# Editing an antibody against a euryarchaeal transposase

The target is a transposase from Euryarchaeota, or possibly one domain of it. The site is a largely helical surface, bordered by loops and strands, that mixes hydrophobic, polar and charged side chains.

Target sequence: MKTLPMKRDQSGQKVTVACADKEVSVYSHCAYCKHCEGVQIRKRVISTPQKEKISGISKGTSEDDDLLNSQMMFNTLIRDGDSIVCSDDENQGYTSMYSY

Starting antibody Fv: VH: EVQLVQSGAEVKKPGASVKVSCKASGYTFGDNFMHWVRQAPGQGLEWIGGIALGPGKTVYRRKFQGRVTMTADTSTSTVYMELSSLRSEDTAVYYCARDTLGIPGGVWGQGTLVTVSS VL: DVQVTQSPSSLSASVGDRVTITCRSSQSVIIGGRINLLSWYLHKPGKAPQLLIYEASKRASGVPDRFSGSGSGTDFTLTISSLQPEDFATYYCMQNLQLPLTFGQGTKVEIK

Predicted complex (target, then binder):
């Protein structure tokens, strides 16, 4: 597990992390990456909500509407977040959580 | 600077349909949630539904289910709301509103008056 | 669904008055243990709604500091510390913890 500090532009609309030595957008990259384990807000780490819902859908314990709700929650966590908690310890880069 | 520009006012007869557009500028269209909200005369704000542009999925408030369709054209950065089987109580100002990176309704369109009368 | 209820439905006030409006949700709107997903909007006839407060207590960009939000979980308050002529409007709270998004009934602030 590693922590990727978020960098923000002056407007606050662009939020990036260093992923595999590239600067990537959190909203379009980490939001969909299987390596995104959570968002660090101060001293707390909050697990990636959409990843938890995908697991529930696969097991039949969650519905598709819950997934959309969780994506909205992730955007809120990014607004207040300091860092992405990432499981990409071998620096392999983006892997979609929606593909196998 | 994000802006939402809506199509012009509409006058419709009962039973007709209306399609309102909301064109976005000054931001990337993907991975946003666009909402539609209306206000009838003398009433409060009422959420109609929304579209999550990343997965392309819609959610509608139950009372509008079956009468509302929301679509997006990413090539023109435009979202549409179509409301069918219009009734006089559908007379309202219709607003599009965008979540601004985790802030709900940070940007609103100017509104579109839809009048349903015989 | 999460329901939100405002109080009062209307009030009359004078310029310079302190105004408070309450909002109560049918369930806690907290995510991540501390983030309250409740917002406040100002709406005037003929204009688009304007975001005032998000996450219960954070002022949106450009919103004067006479507007403040407080509360947590299920009970929330919007306070206008010294009412100005441009503040006569209808105010709405809204929860965004879960879809469908739901607004309070509105509180009309009228000139006395």
């Amino acid at each position: 597990m590693k922590t990727l500090p978020m960098k923000r532009d002056q407007s606050g609309q662009k939020v990036t992390v260093a992923c595999a030595d590239k600067e990537v957008s959190v909203y379009s990259h980490c939001a969909y990456c299987k390596h995104c384990e959570g968002v660090q807000i101060r001293k707390r780490v909050i697990s990636t909500p959409q990843k938890e819902k995908i697991s529930g859908i696969s097991k039949g314990t969650s519905e598709d509407d819950d997934l959309l709700n969780s994506q909205m929650m992730f955007n809120t966590l990014i607004r207040d977040g300091d860092s992405i908690v990432c499981s990409d310890d071998e620096n392999q880069g983006y892997t979609s959580m929606y593909s196998y | 600077e994000v802006q939402l520009v809506q199509s012009g006012a509409e006058v419709k007869k009962p039973g007709a349909s209306v399609k309102v557009s909301c064109k976005a500028s000054g931001y990337t269209f993907g991975d946003n949630f666009m909402h539609w909200v209306r206000q009838a005369p003398g009433q409060g704000l009422e959420w109609i539904g929304g579209i999550a542009l990343g997965p392309g999925k819609t959610v509608y408030r139950r009372k509008f289910q079956g009468r509302v369709t929301m679509t997006a054209d990413t090539s023109t950065s435009t979202v549409y709301m179509e409301l069918s089987s219009l009734r006089s109580e559908d007379t309202a100002v219709y607003y599009c509103a965008r979540d601004t990176l985790g802030i709900p309704g940070g940007v609103w369109g100017q509104g579109t008056l839809v009048t349903v009368s015989s | 669904d999460v329901q939100v209820t405002q109080s009062p439905s209307s009030l009359s006030a004078s310029v310079g008055d302190r105004v408070t409006i309450t909002c109560r949700s049918s369930q806690s709107v907290i995510i991540g243990g501390r983030i309250n997903l409740l917002s406040w909007y100002l709406h005037k006839p003929g204009k688009a709604p304007q975001l005032l407060i998000y996450e219960a207590s954070k002022r949106a960009s450009g919103v004067p500091d006479r507007f403040s939000g407080s509360g947590s979980g299920t009970d929330f308050t919007l306070t206008i510390s010294s009412l100005q002529p441009e503040d006569f409007a209808t105010y709405y709270c809204m929860q965004n913890l879960q879809l469908p998004l739901t607004f309070g009934q509105g509180t009309k602030v009228e000139i006395k």

All structures and binding changes here come from computation, and none has been checked by experiment. Binder residues are marked VH or VL, and unmarked residues belong to the target. Numbering is sequential along each chain rather than by an antibody scheme.

## Step 1: VH Ile103Glu / VL Leu99His

Q: The starting design cannot be placed reliably on the target, so its contacts are unknown. What happens when hydrophobic residues in CDR-H3 and CDR-L3 become polar?

A: The pair is computed to be unfavorable and is dropped. Placement remains too uncertain to suggest why.

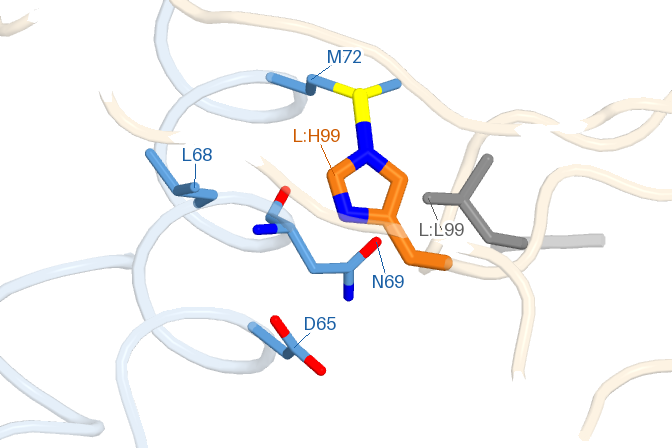
VL Leu99His, with the old side chain gray, the new one orange, and target Asp65, Leu68, Asn69 and Met72 blue. Only one of the repeated predictions is pictured each time, with dashes for its possible hydrogen bonds; the text follows the consensus of the predictions, so the two can differ.

## Step 2: VH Asp99His / VL Glu55Lys

Q: What if acidic residues in CDR-H3 and CDR-L2 give way to histidine and lysine?

A: This is a poorer predicted binder than the start, with no dependable contacts to explain it. Both acids stay.

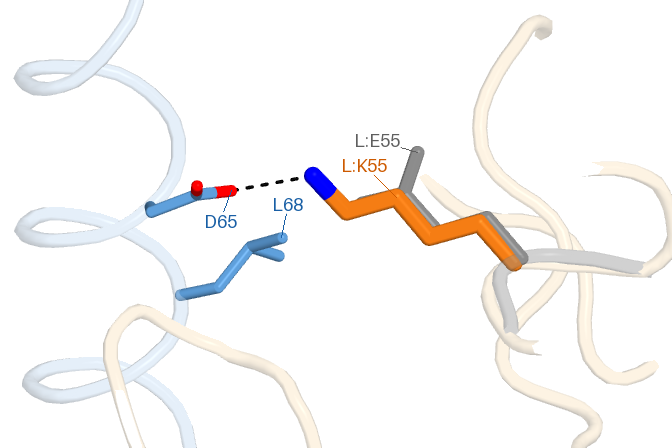
VL Glu55Lys with target Asp65 and Leu68, the old binder overlaid on the new pose.

## Step 3: VL Lys58Arg

Q: Does it matter which positive side chain occupies this CDR-L2 position?

A: Predicted binding is about the same, and the pose is still unresolved. The starting design is kept.

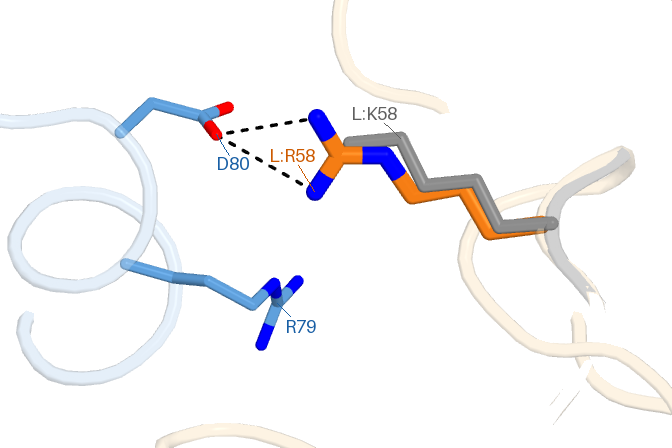
VL Lys58Arg with target Arg79 and Asp80, the old binder overlaid on the new pose.

## Step 4: VH Thr100Trp / VH Gly102His / VL Glu55Arg

Q: How does a bulkier CDR-H3 combine with a charge reversal in CDR-L2?

A: The combination is computed to be unfavorable and is discarded. No trustworthy pose emerges, and no single edit can be blamed.

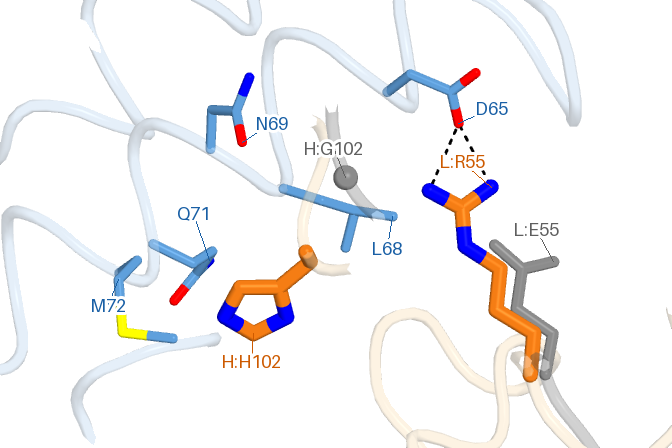
VH Gly102His / VL Glu55Arg with target Asp65, Leu68, Asn69, Gln71 and Met72, the old binder overlaid on the new pose.

## Step 5: VL Leu97Val

Q: What does shortening a hydrophobic side chain in CDR-L3 do?

A: The edit is computed to be neutral and leaves placement uncertain. The start remains the best design so far.

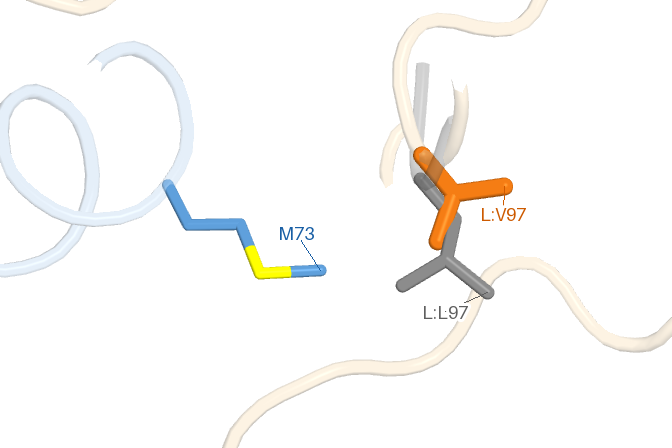
VL Leu97Val with target Met73.

## Step 6: VL Ile35Tyr

Q: What if a CDR-L1 isoleucine becomes an aromatic residue with a hydroxyl?

A: The result is a far better predicted binder, and the edit is carried forward. In a now well-defined pose, VL Tyr35 lies against Ile41, Thr76, Leu77 and Asp80 and hydrogen-bonds to Asp80. It probably anchors the loop by covering nonpolar surface while donating a hydrogen bond, which isoleucine's side chain cannot do.

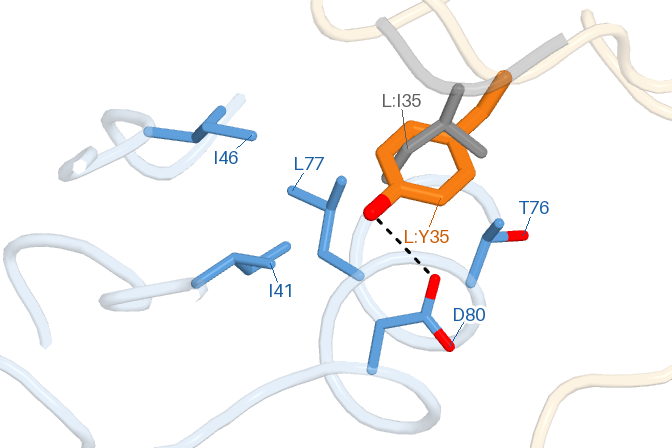
VL Ile35Tyr with target Ile41, Ile46, Thr76, Leu77 and Asp80.

## Step 7: VH Gly54Arg / VL Ile31Tyr / VL Lys58Arg

Q: VH Gly54 in CDR-H2 has no consistent contact, VL Ile31 in CDR-L1 touches Met73, and VL Lys58 forms a salt bridge with Asp80 near Arg79. What does enlarging all three do?

A: The set is computed to be favorable and is kept. VH Arg54 rests on Ser28 and Tyr32 and hydrogen-bonds to His29 and the Ser28 backbone. VL Tyr31 covers Met73 and takes over Leu77 from VL Tyr35, while VL Leu37 shifts from Thr76 to Met73. VL Arg58 lacks the salt bridge in this model. The new CDR-H2 and CDR-L1 contacts may explain the gain, but their shares cannot be separated.

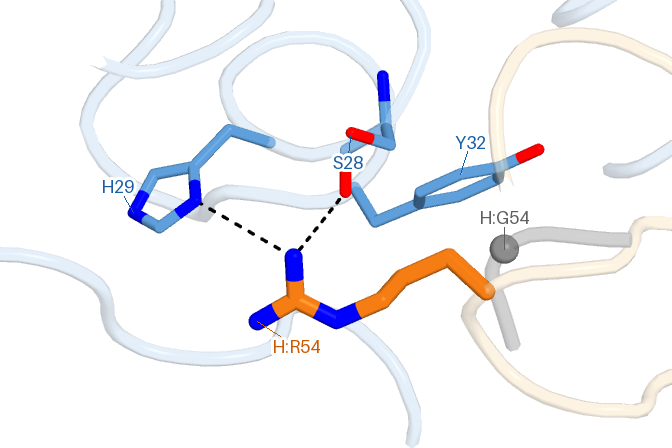
VH Gly54Arg with target Ser28, His29 and Tyr32.

## Step 8: VH Pro55Ile / VL Gly33Asn

Q: VH Pro55 in CDR-H2 sits against Tyr32 and Tyr98, while VL Gly33 in CDR-L1 has no regular partner. How does replacing both fare?

A: A better predicted binder results, and it becomes the best design so far. VH Ile55 meets the same tyrosines, VL Asn33 makes no lasting contact, and VH Arg54 loses its bond to His29. Isoleucine may fit the rings better, or either edit may alter loop flexibility; the contacts do not settle it.

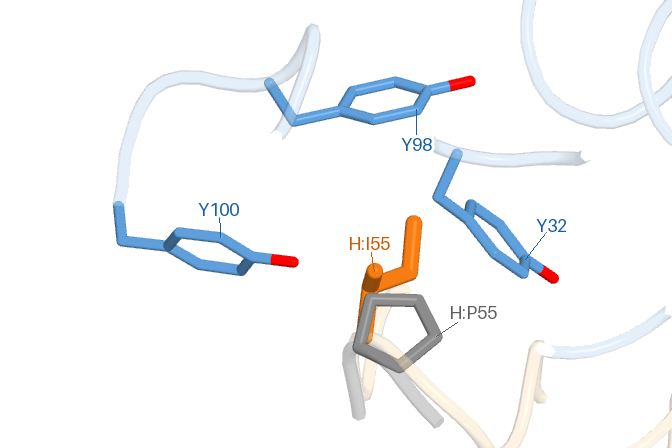
VH Pro55Ile with target Tyr32, Tyr98 and Tyr100.

## Step 9: VL Leu37Phe

Q: VL Leu37 in CDR-L1 touches Met73. What happens with an aromatic ring here?

A: The edit is computed to be strongly unfavorable, so leucine stays. VL Phe37 reaches Thr76 as well as Met73, but VH Asp31 in CDR-H1 loses its contact with Tyr27 and its hydrogen bonds to Ser25 and the Ser28 backbone. The extra bulk may shift the antibody, disturbing another part of the interface.

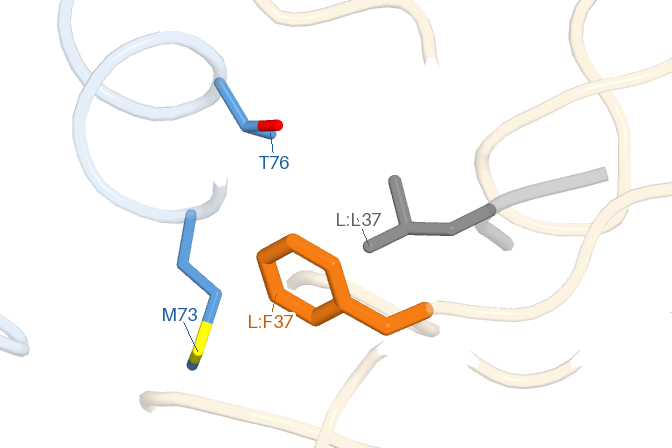
VL Leu37Phe with target Met73 and Thr76.

## Step 10: VL Leu99Ile

Q: VL Leu99 contacts Leu68, Asn69 and Met72, and its backbone hydrogen-bonds to Asn69. Does moving its branch point matter?

A: Computed binding is essentially unchanged, and the edit is not adopted. VL Ile99 preserves those interactions and adds contact with Asp65, suggesting that either isomer suits this patch.

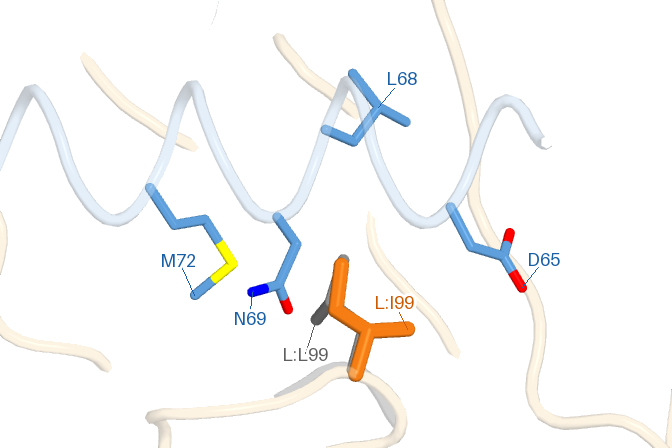
VL Leu99Ile with target Asp65, Leu68, Asn69 and Met72.

## Step 11: VH Phe33Tyr / VL Leu37Phe

Q: VH Phe33 in CDR-H1 lies on Leu68, Gln71 and Met72, and VL Leu37 on Met73. What if the first gains a hydroxyl and the second becomes aromatic?

A: This much poorer predicted binder is set aside. VH Tyr33 loses Leu68, VL Phe37 adds Thr76, and VH Asp31 loses its bonds to Ser25 and Ser28. VL Leu37Phe could account for the decline alone, so the hydroxyl's effect is unclear.

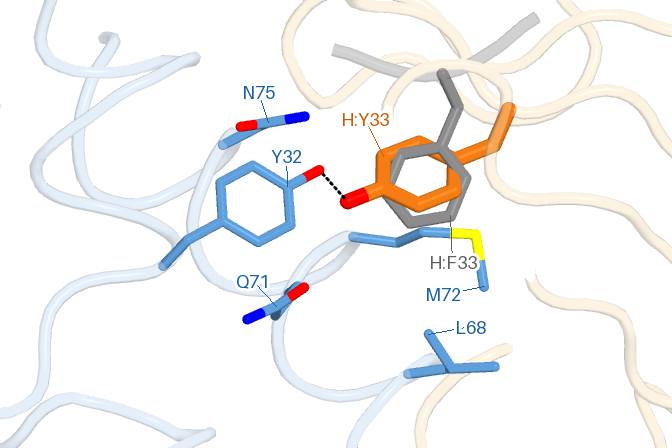
VH Phe33Tyr with target Tyr32, Leu68, Gln71, Met72 and Asn75.

## Step 12: VH Phe33Tyr / VH Thr100Phe / VL Leu37Phe

Q: VH Thr100 in CDR-H3 only grazes Gln13. What if phenylalanine there accompanies the previous pair of edits?

A: Against the best design so far, the trio is computed to be unfavorable and is dropped. VH Phe100 still scarcely meets Gln13. VH Tyr33 hydrogen-bonds to Tyr32 but gives up Leu68 and Gln71. VL Phe37 again reaches Thr76 while VH Asp31 loses contacts, consistent with a similar shift.

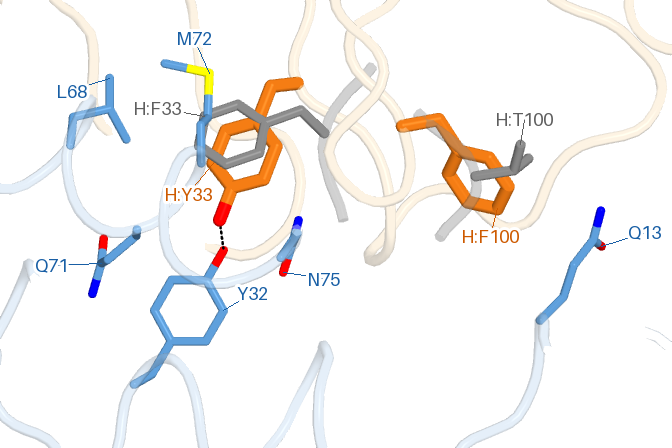
VH Phe33Tyr / VH Thr100Phe with target Gln13, Tyr32, Leu68, Gln71, Met72 and Asn75.

## Step 13: VH Lys57Leu / VL Leu101Trp

Q: VH Lys57 in CDR-H2 lies along Leu68 and Tyr98, and VL Leu101 in CDR-L3 brushes Met72. What follows from removing the former's charge and enlarging the latter?

A: The pair is computed to be about neutral and is not retained. VH Leu57 contacts Asp64, Leu67 and Leu68, while VL Trp101 finds no stable partner. VH Arg54 gains a hydrogen bond to Tyr94 as VH Asp31 loses its bonds to the Ser25 and Ser28 side chains, so the changes may cancel.

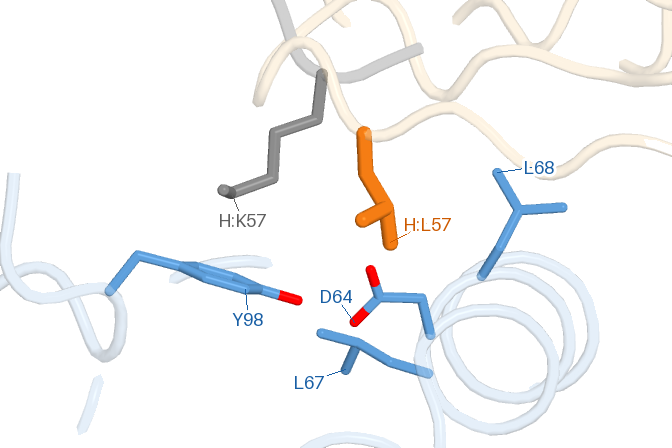
VH Lys57Leu with target Asp64, Leu67, Leu68 and Tyr98.

## Step 14: VL Leu37Phe / VL Asn96Ser / VL Leu101Trp

Q: VL Leu37 rests on Met73; in CDR-L3, VL Asn96 skims Met72 and Met73, and VL Leu101 skims Met72. How do two larger side chains and one smaller one fare?

A: The variant is a far poorer predicted binder and is discarded. VL Ser96 grazes Asn69, and VL Trp101 hardly meets Met72. As in every VL Phe37 variant, the ring reaches Thr76 and VH Asp31 loses its bond to the Ser28 backbone, suggesting a shared cause.

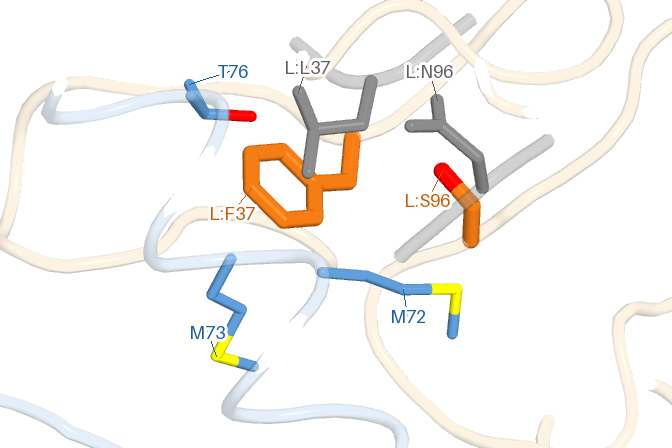
VL Leu37Phe / VL Asn96Ser with target Met72, Met73 and Thr76.

## Step 15: VH Gly102Arg

Q: The backbone of VH Gly102 in CDR-H3 hydrogen-bonds to Arg79. What does a long, positive side chain do here?

A: It is computed to be strongly unfavorable, and glycine stays. VH Arg102 contacts Asn75, but both it and VH Leu101 lose their backbone bonds to Arg79. Bulk, reduced backbone freedom or charge repulsion may keep the loop from approaching that arginine.

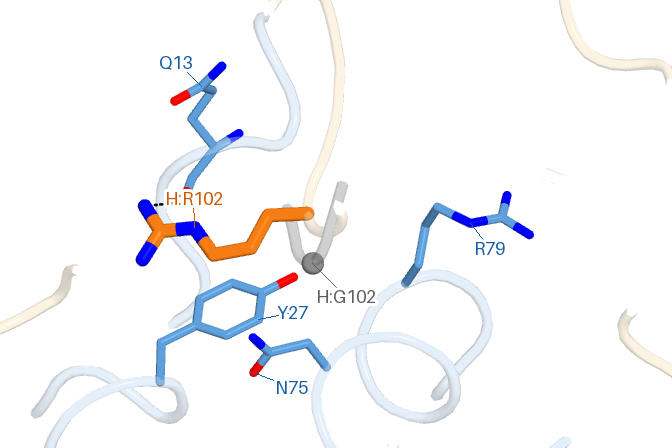
VH Gly102Arg with target Gln13, Tyr27, Asn75 and Arg79.

## The resulting design

The best design overall comes from step 8 and is a far better predicted binder than the start, with a confidently modelled interface. It carries VH Gly54Arg / VH Pro55Ile / VL Ile31Tyr / VL Gly33Asn / VL Ile35Tyr / VL Lys58Arg.

Final sequence: VH: EVQLVQSGAEVKKPGASVKVSCKASGYTFGDNFMHWVRQAPGQGLEWIGGIALRIGKTVYRRKFQGRVTMTADTSTSTVYMELSSLRSEDTAVYYCARDTLGIPGGVWGQGTLVTVSS VL: DVQVTQSPSSLSASVGDRVTITCRSSQSVIYGNRYNLLSWYLHKPGKAPQLLIYEASRRASGVPDRFSGSGSGTDFTLTISSLQPEDFATYYCMQNLQLPLTFGQGTKVEIK

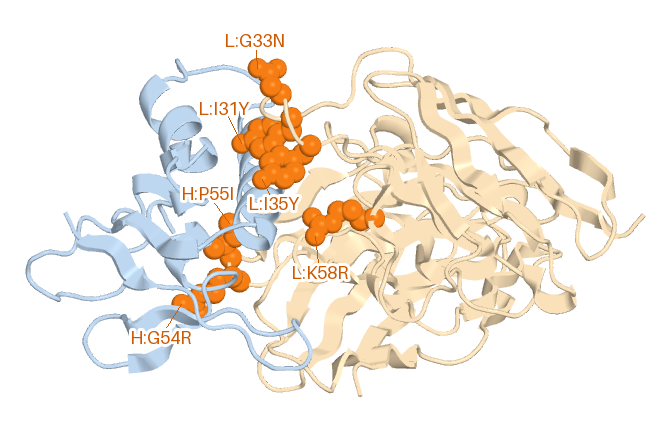
The final complex, with the target pale blue, the binder pale orange, and side chains that differ from the start as orange spheres.

## What this target wants

The predictions most clearly favor VL Tyr35, whose ring covers Thr76 and whose hydroxyl bonds to Asp80. They also favor VH Arg54 by Ser28, hydrophobic VH Ile55 against Tyr32 and Tyr98, and aromatic VL Tyr31 over Met73 and Leu77, although each is tested only in combination.

In the final model, hydrophobic VH Phe33, VL Leu37 and VL Leu99 cover the helical patch of Leu68, Met72 and Met73, and isoleucine serves about equally at VL 99. Charges pair nearby: VL Glu55 with Arg79, and VL Arg34 with Asp80, which VL Arg58 also reaches in this model.

The predictions favor keeping glycine at VH 102, where the CDR-H3 backbone meets Arg79, and preserving the bond from VH Asp31 to the Ser28 backbone. They argue against arginine at VH 102 and phenylalanine at VL 37, each of which gains a local contact while established hydrogen bonds are lost.